# Nanobody candidates against a nucleotidyl transferase domain protein

The target is the polymerase nucleotidyl transferase domain-containing protein from Candidatus Acetothermia bacterium.

Target sequence: MKLLPEEKDWLDSFIGGIRRSFPGALERVMVFGSKARDDANHDSDLDVLVVLRGNEELKSRIRLLGYDLALGKDVVPSIVVYTVQEIEQRREHRSAFVEAVEREGVVVS

Starting nanobody, numbered sequentially along the chain: QVQLVESGGGLVQAGGSLRLSCAASGFPNDNYFVAWYRQAPGKEREWVAAILFSDGFSKYADSVKGRFTISRDNAKNTVYLQMNSLKPEDTAVYYCYVIYGRQYWGQGTQVTVSA

Every structure, contact and binding outcome described here was computed, and none was measured in the laboratory.

## Ile99Met/Gly101Lys

Both mutations fell in CDR3 of the nanobody. The starting design had no modelled pose that could be trusted, so what Ile99 and Gly101 touched cannot be said. The candidate carrying Met99 and Lys101 was more likely to bind than the start, by the model, and became the running best. In its pose, Met99 lay against the target's Tyr67, Ala70, Val76 and Pro77, while Lys101 formed a salt bridge with the target's Asp45. A flexible nonpolar side chain on a mostly nonpolar patch, and a positive charge facing a negative one, probably both suit this site, but the two changes were not separated.

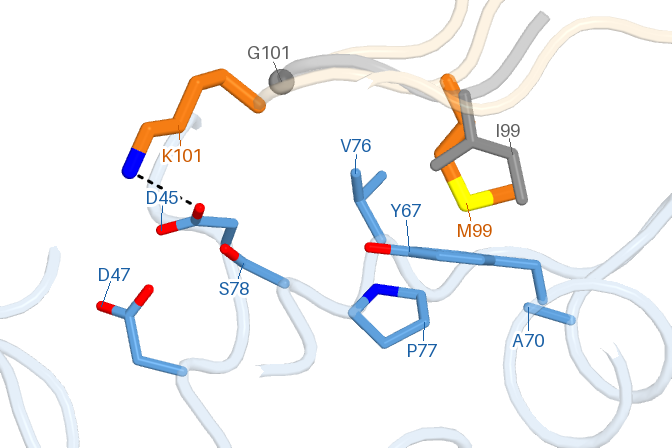
Ile99Met and Gly101Lys in close-up, with the old side chains gray, the new ones orange and target residues including Asp45, Tyr67, Val76 and Pro77 blue. The close-ups each come from a single predicted structure, whose polar contacts are dashed; some don't hold up in repeat predictions, and the text doesn't count them.

## Lys101Tyr

This mutation replaced the CDR3 lysine that paired with the target's Asp45. Computed binding went down sharply, and the running best kept Lys101. The model gave Tyr101 no reliable placement, so its contacts are unknown. Tyrosine carries no positive charge to offer Asp45, which is the likeliest reason for the loss.

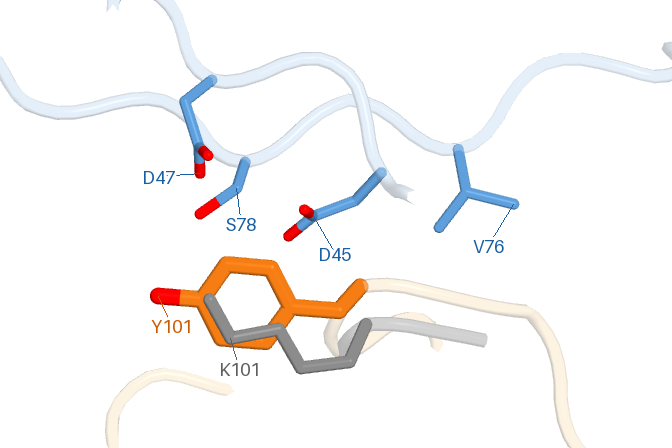
Lys101Tyr, with the variant laid onto the earlier design's pose, near the target's Asp45, Asp47, Val76 and Ser78.

## Asn31Arg/Phe33Met/Arg102Gly

Two of these mutations were in CDR1 and one in CDR3. Asn31 only grazed the target's Arg63. Phe33 sat against Leu64, Tyr67 and Leu71, and Arg102 made slight contact with Asp43 and Val76. The triple mutant was expected to be a weaker binder, so none of the changes was carried forward. Met33 kept Tyr67 and Leu71 but lost Leu64, Arg31 found no lasting contact, and Gly102 still brushed Val76. The reduced nonpolar contact at position 33 may have contributed, though three changes made together cannot be told apart.

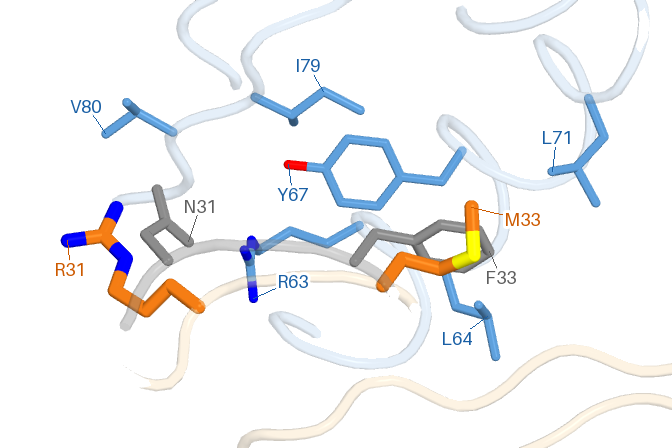
Phe33Met and Asn31Arg beside the target's Arg63, Leu64, Tyr67 and Leu71.

## Arg102Asn

Here the CDR3 arginine, with its light touches on the target's Asp43 and Val76, was changed on its own. The mutation was predicted to be neutral, and the running best retained Arg102. Asn102 still grazed Val76 but no longer reached Asp43, and elsewhere the binder's Ser54 gained a hydrogen bond to the target's Arg63. Since the original contacts were so slight, there was probably little to lose.

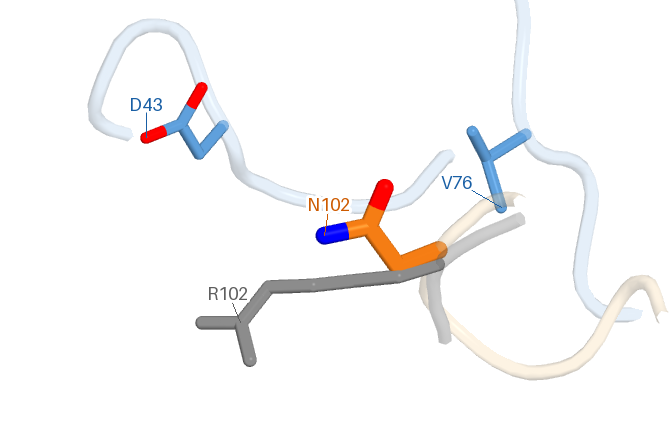
Arg102Asn near the target's Asp43 and Val76.

## Phe57Asp/Lys59His

Both positions are in CDR2. Phe57 rested on the target's Ser60, Arg61 and Leu64, and Lys59 formed a salt bridge with Asp68. The double mutant was far less likely to bind, by the model, and was set aside. Neither new residue could be placed with confidence. The pair gave up a large nonpolar side chain next to Leu64 as well as a full positive charge next to Asp68, but which loss mattered more was not tested.

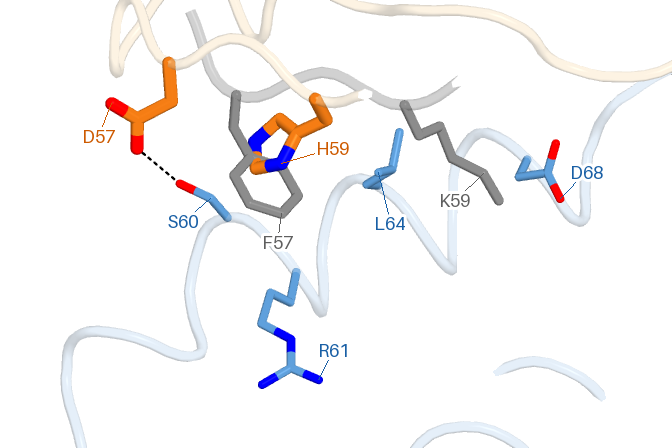
Phe57Asp and Lys59His beside the target's Ser60, Arg61, Leu64 and Asp68.

## Phe57Glu/Gln103Arg

Position 57 changed again, this time together with Gln103 in CDR3. Phe57 still covered the target's Ser60, Arg61 and Leu64. The side chain of Gln103 made a hydrogen bond to the backbone of Lys73 and also lay against Val76. This pair was predicted to be beneficial, and both mutations entered the running best. Glu57 touched the same three residues as Phe57 had. Arg103 kept both of the glutamine's contacts and added a salt bridge with Asp74, and the binder's Lys59 also came to lie against Asp68. The extra charge pairing at 103 is a plausible source of the gain, but it was not tested apart from Glu57.

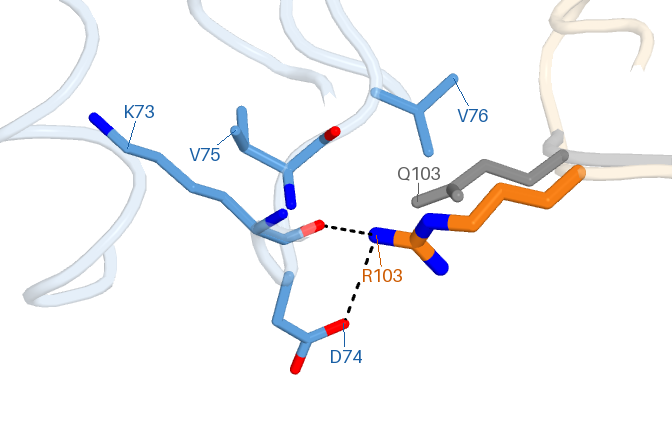
Gln103Arg near the target's Lys73, Asp74, Val75 and Val76.

## Ala35Ile

Ala35, in CDR1, had no lasting contact with the target. Replacing it with isoleucine was expected to hurt, and the running best kept the alanine. Ile35 did gain contact with the target's Leu71, so the contacts alone do not explain the result.

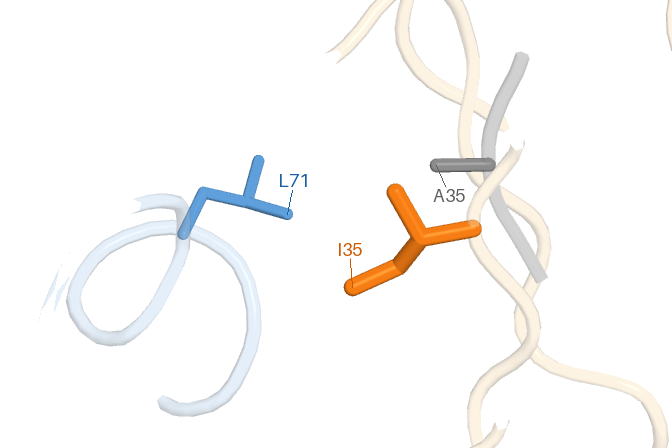
Ala35Ile beside the target's Leu71.

## Lys101Leu

The lysine paired with the target's Asp45 was replaced once more, now by a nonpolar residue. The candidate was expected to be a much weaker binder, and Lys101 stayed. Leu101 had no dependable modelled position. As with tyrosine, the positive charge opposite Asp45 was gone, which again is the simplest explanation.

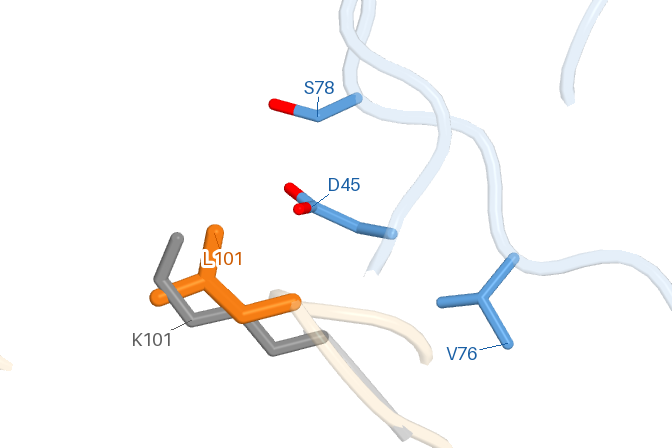
Lys101Leu near the target's Asp45, Val76 and Ser78.

## Lys59Thr

In CDR2, Lys59 both lay against the target's Asp68 and formed a salt bridge with it. Computed binding went up when threonine took its place, and Thr59 joined the running best. The shorter residue still touched Asp68 but could not form the salt bridge. The contacts do not account for the improvement; they show only that this charge pair was not essential in the model.

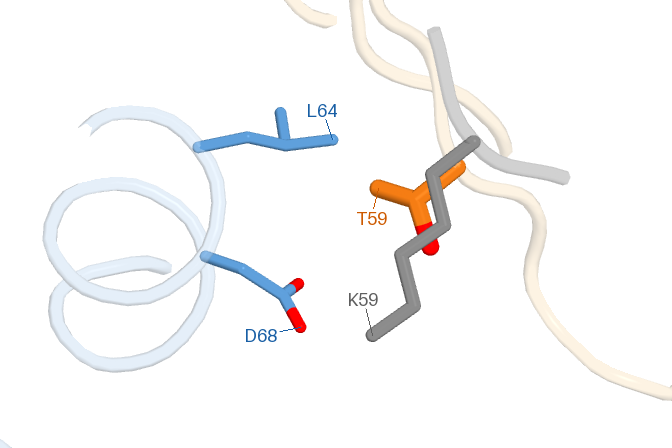
Lys59Thr beside the target's Leu64 and Asp68.

## Ser58Arg

Ser58, also in CDR2, merely grazed the target's Leu64. Changing it to arginine was predicted to be strongly deleterious, so the serine remained. No trustworthy pose emerged for Arg58. A small residue had become a long, charged one beside a nonpolar leucine, and that mismatch in size and charge may be the cause.

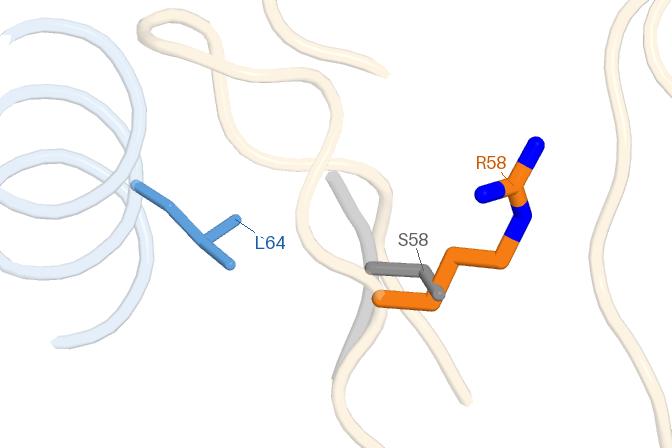
Ser58Arg, with the variant laid onto the earlier design's pose, near the target's Leu64.

## Phe33Trp/Arg102Gln

Phe33 in CDR1 lay against the target's Tyr67 and Leu71, and Arg102 in CDR3 just reached Val76. By the model, the double mutant was far less likely to bind than the running best, which went on unchanged. Neither Trp33 nor Gln102 could be placed reliably. Tryptophan is bulkier than phenylalanine and may not fit the same space, but the two mutations were not tried separately.

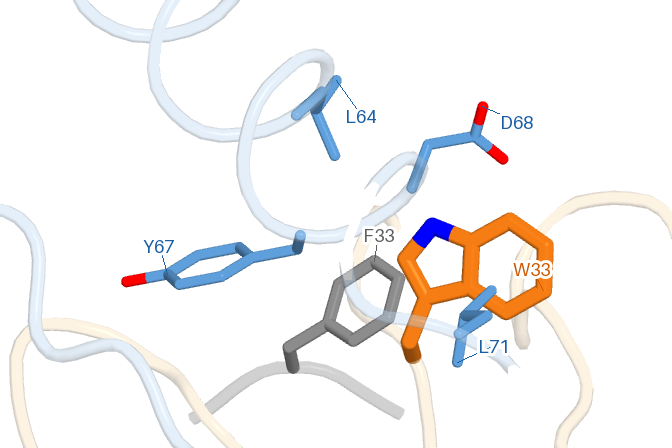
Phe33Trp beside the target's Leu64, Tyr67, Asp68 and Leu71.

## Glu57Leu/Thr59Ile

Two CDR2 residues became nonpolar together. Glu57 had been lying against the target's Leu64, and Thr59 against Asp68. The pair was expected to help, and both mutations were carried forward. Leu57 covered Ser60, Arg61 and Leu64, while Ile59 kept Asp68 and added Leu64. More nonpolar surface around Leu64 is a reasonable explanation for the pair as a whole.

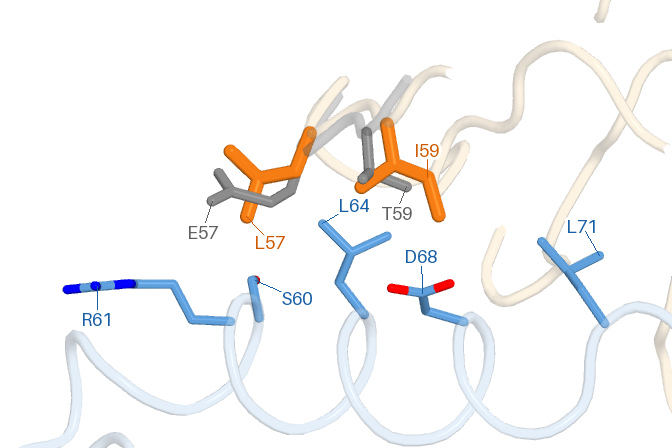
Glu57Leu and Thr59Ile around the target's Ser60, Arg61, Leu64 and Asp68.

## Leu57Glu/Tyr97Phe

Glutamate returned at position 57 in place of the leucine touching the target's Ser60, Arg61 and Leu64. In CDR3, Tyr97, which barely met Leu71, became phenylalanine. The candidate was less likely to bind, by the model, and the running best kept Leu57 and Tyr97. Glu57 held only Leu64, Phe97 had no lasting contact, and the binder's Arg103 no longer lay against Asp74. This general thinning of contacts fits the result without singling out either mutation.

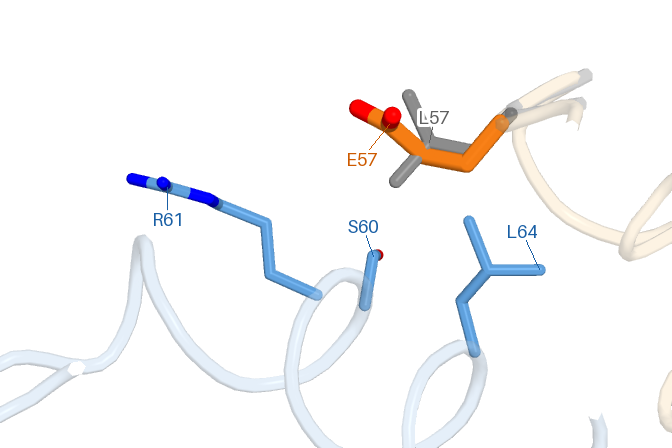
Leu57Glu beside the target's Ser60, Arg61 and Leu64.

## Ala35Ile/Leu57Glu/Tyr97Phe

This candidate combined the previous pair with Ala35Ile. In the running best, Ala35 and Tyr97 each grazed the target's Leu71, and Leu57 covered Ser60, Arg61 and Leu64. The triple mutant was predicted to be beneficial and became the running best. The modelled pose shifted. Ile35 now lay against Leu64 and Phe97 against Leu71, while Glu57 formed a salt bridge with Arg63 and a hydrogen bond with Ser60. Phe33 gained Ser60, Arg63 and Leu64 but gave up Leu71. Trp47 also left Leu71, and Tyr37 lost a hydrogen bond to the backbone of Gly72. Because the same pair without Ile35 had fallen short, Ile35 appears to have made the difference in this setting, perhaps by adding nonpolar contact with Leu64.

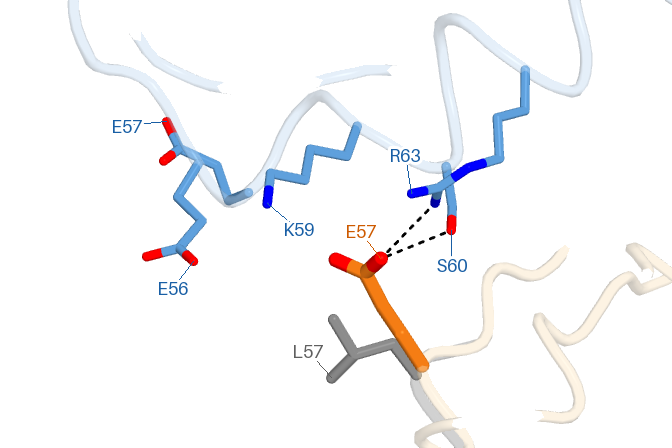
Leu57Glu, with the old binder laid onto the new pose, near the target's Glu56, Glu57, Lys59, Ser60 and Arg63.

## Ile35Ala/Glu57Ala

Alanine replaced both Ile35, which touched the target's Leu64, and Glu57, which bonded to Ser60 and Arg63. Computed binding went down, and both original residues stayed in the running best. The pose moved again: Ala35 only grazed Leu71, and Ala57 barely met Ser60 and Leu64. Phe33 lost Ser60, Arg63 and Leu64 but regained Leu71. Alanine offers neither the glutamate's charge nor the isoleucine's bulk, so either loss could have contributed.

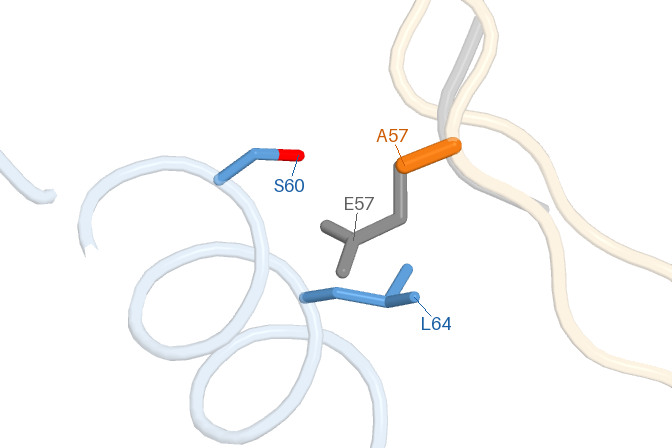
Glu57Ala, with the old binder laid onto the new pose, near the target's Ser60 and Leu64.

## Glu57Leu/Ile59Lys

The last candidate changed two CDR2 neighbors. Glu57 held the target's Ser60 and Arg63, and Ile59 lay against Ser60, Arg61 and Leu64. Together the mutations were expected to hurt badly, and the running best stood. Leu57 covered Ser60, Arg61 and Leu64, and Lys59 formed a salt bridge with Asp68. In the shifted pose, however, Phe33 lost Ser60 and Arg63, and Ile35 traded Leu64 for Leu71. The new salt bridge evidently did not make up for the other changes in the model.

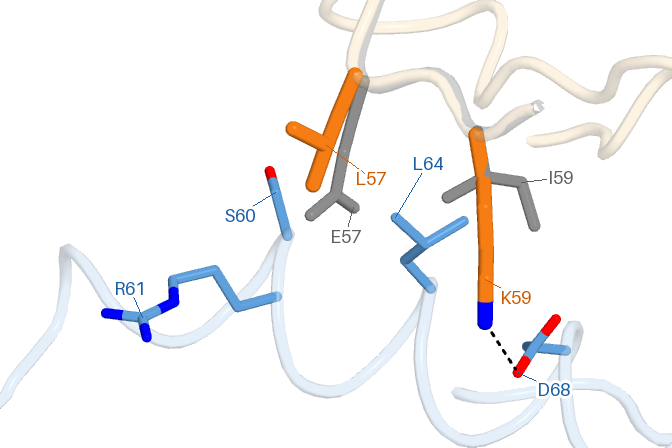
Glu57Leu and Ile59Lys, with the old binder laid onto the new pose, near the target's Ser60, Arg61, Leu64 and Asp68.

## The overall best

The best design was the Ala35Ile/Leu57Glu/Tyr97Phe candidate. It is predicted to be a far stronger binder than the start, from which it differs by Ala35Ile, Phe57Glu, Lys59Ile, Tyr97Phe, Ile99Met, Gly101Lys and Gln103Arg.

Final nanobody sequence: QVQLVESGGGLVQAGGSLRLSCAASGFPNDNYFVIWYRQAPGKEREWVAAILFSDGESIYADSVKGRFTISRDNAKNTVYLQMNSLKPEDTAVYYCFVMYKRRYWGQGTQVTVSA

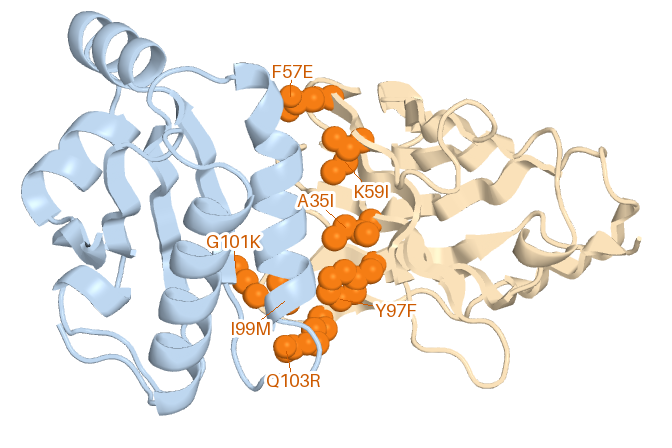
The whole modelled complex, with the target pale blue, the nanobody pale orange and the side chains that differ from the start as orange spheres.

## What this target wants from a binder

The predictions favor a nonpolar core against the target's Leu64, Tyr67 and Leu71. Phe33 is central to it; methionine and tryptophan there both appeared in weaker candidates, though never alone. Ile59 also fits: threonine improved on lysine by itself, and isoleucine then arrived in a beneficial pair.

Positions 35 and 57 depend on their surroundings. Isoleucine at 35 hurt in an earlier background but helped beside Glu57 and Phe97. Glutamate at 57 looks best in that final setting, where it pairs with the target's Arg63, whereas leucine served well before the pose shifted.

In CDR3, the clearest signal is for a positive charge at 101, since tyrosine and leucine each caused a large predicted loss. Its partner was Asp45 in earlier poses, but that salt bridge is not among the final model's main contacts. Met99 and Arg103 look favorable, the latter through hydrogen bonds to the target's loop backbone, but neither was tested alone. Position 102 seems tolerant, at least of asparagine.

The predictions advise against arginine at 58, where a small residue is preferred, and against trading nonpolar contact at 59 for a salt bridge with Asp68. One blemish remains in the best design: the binder's Lys65 sits close to the target's Arg61, and like charges repel.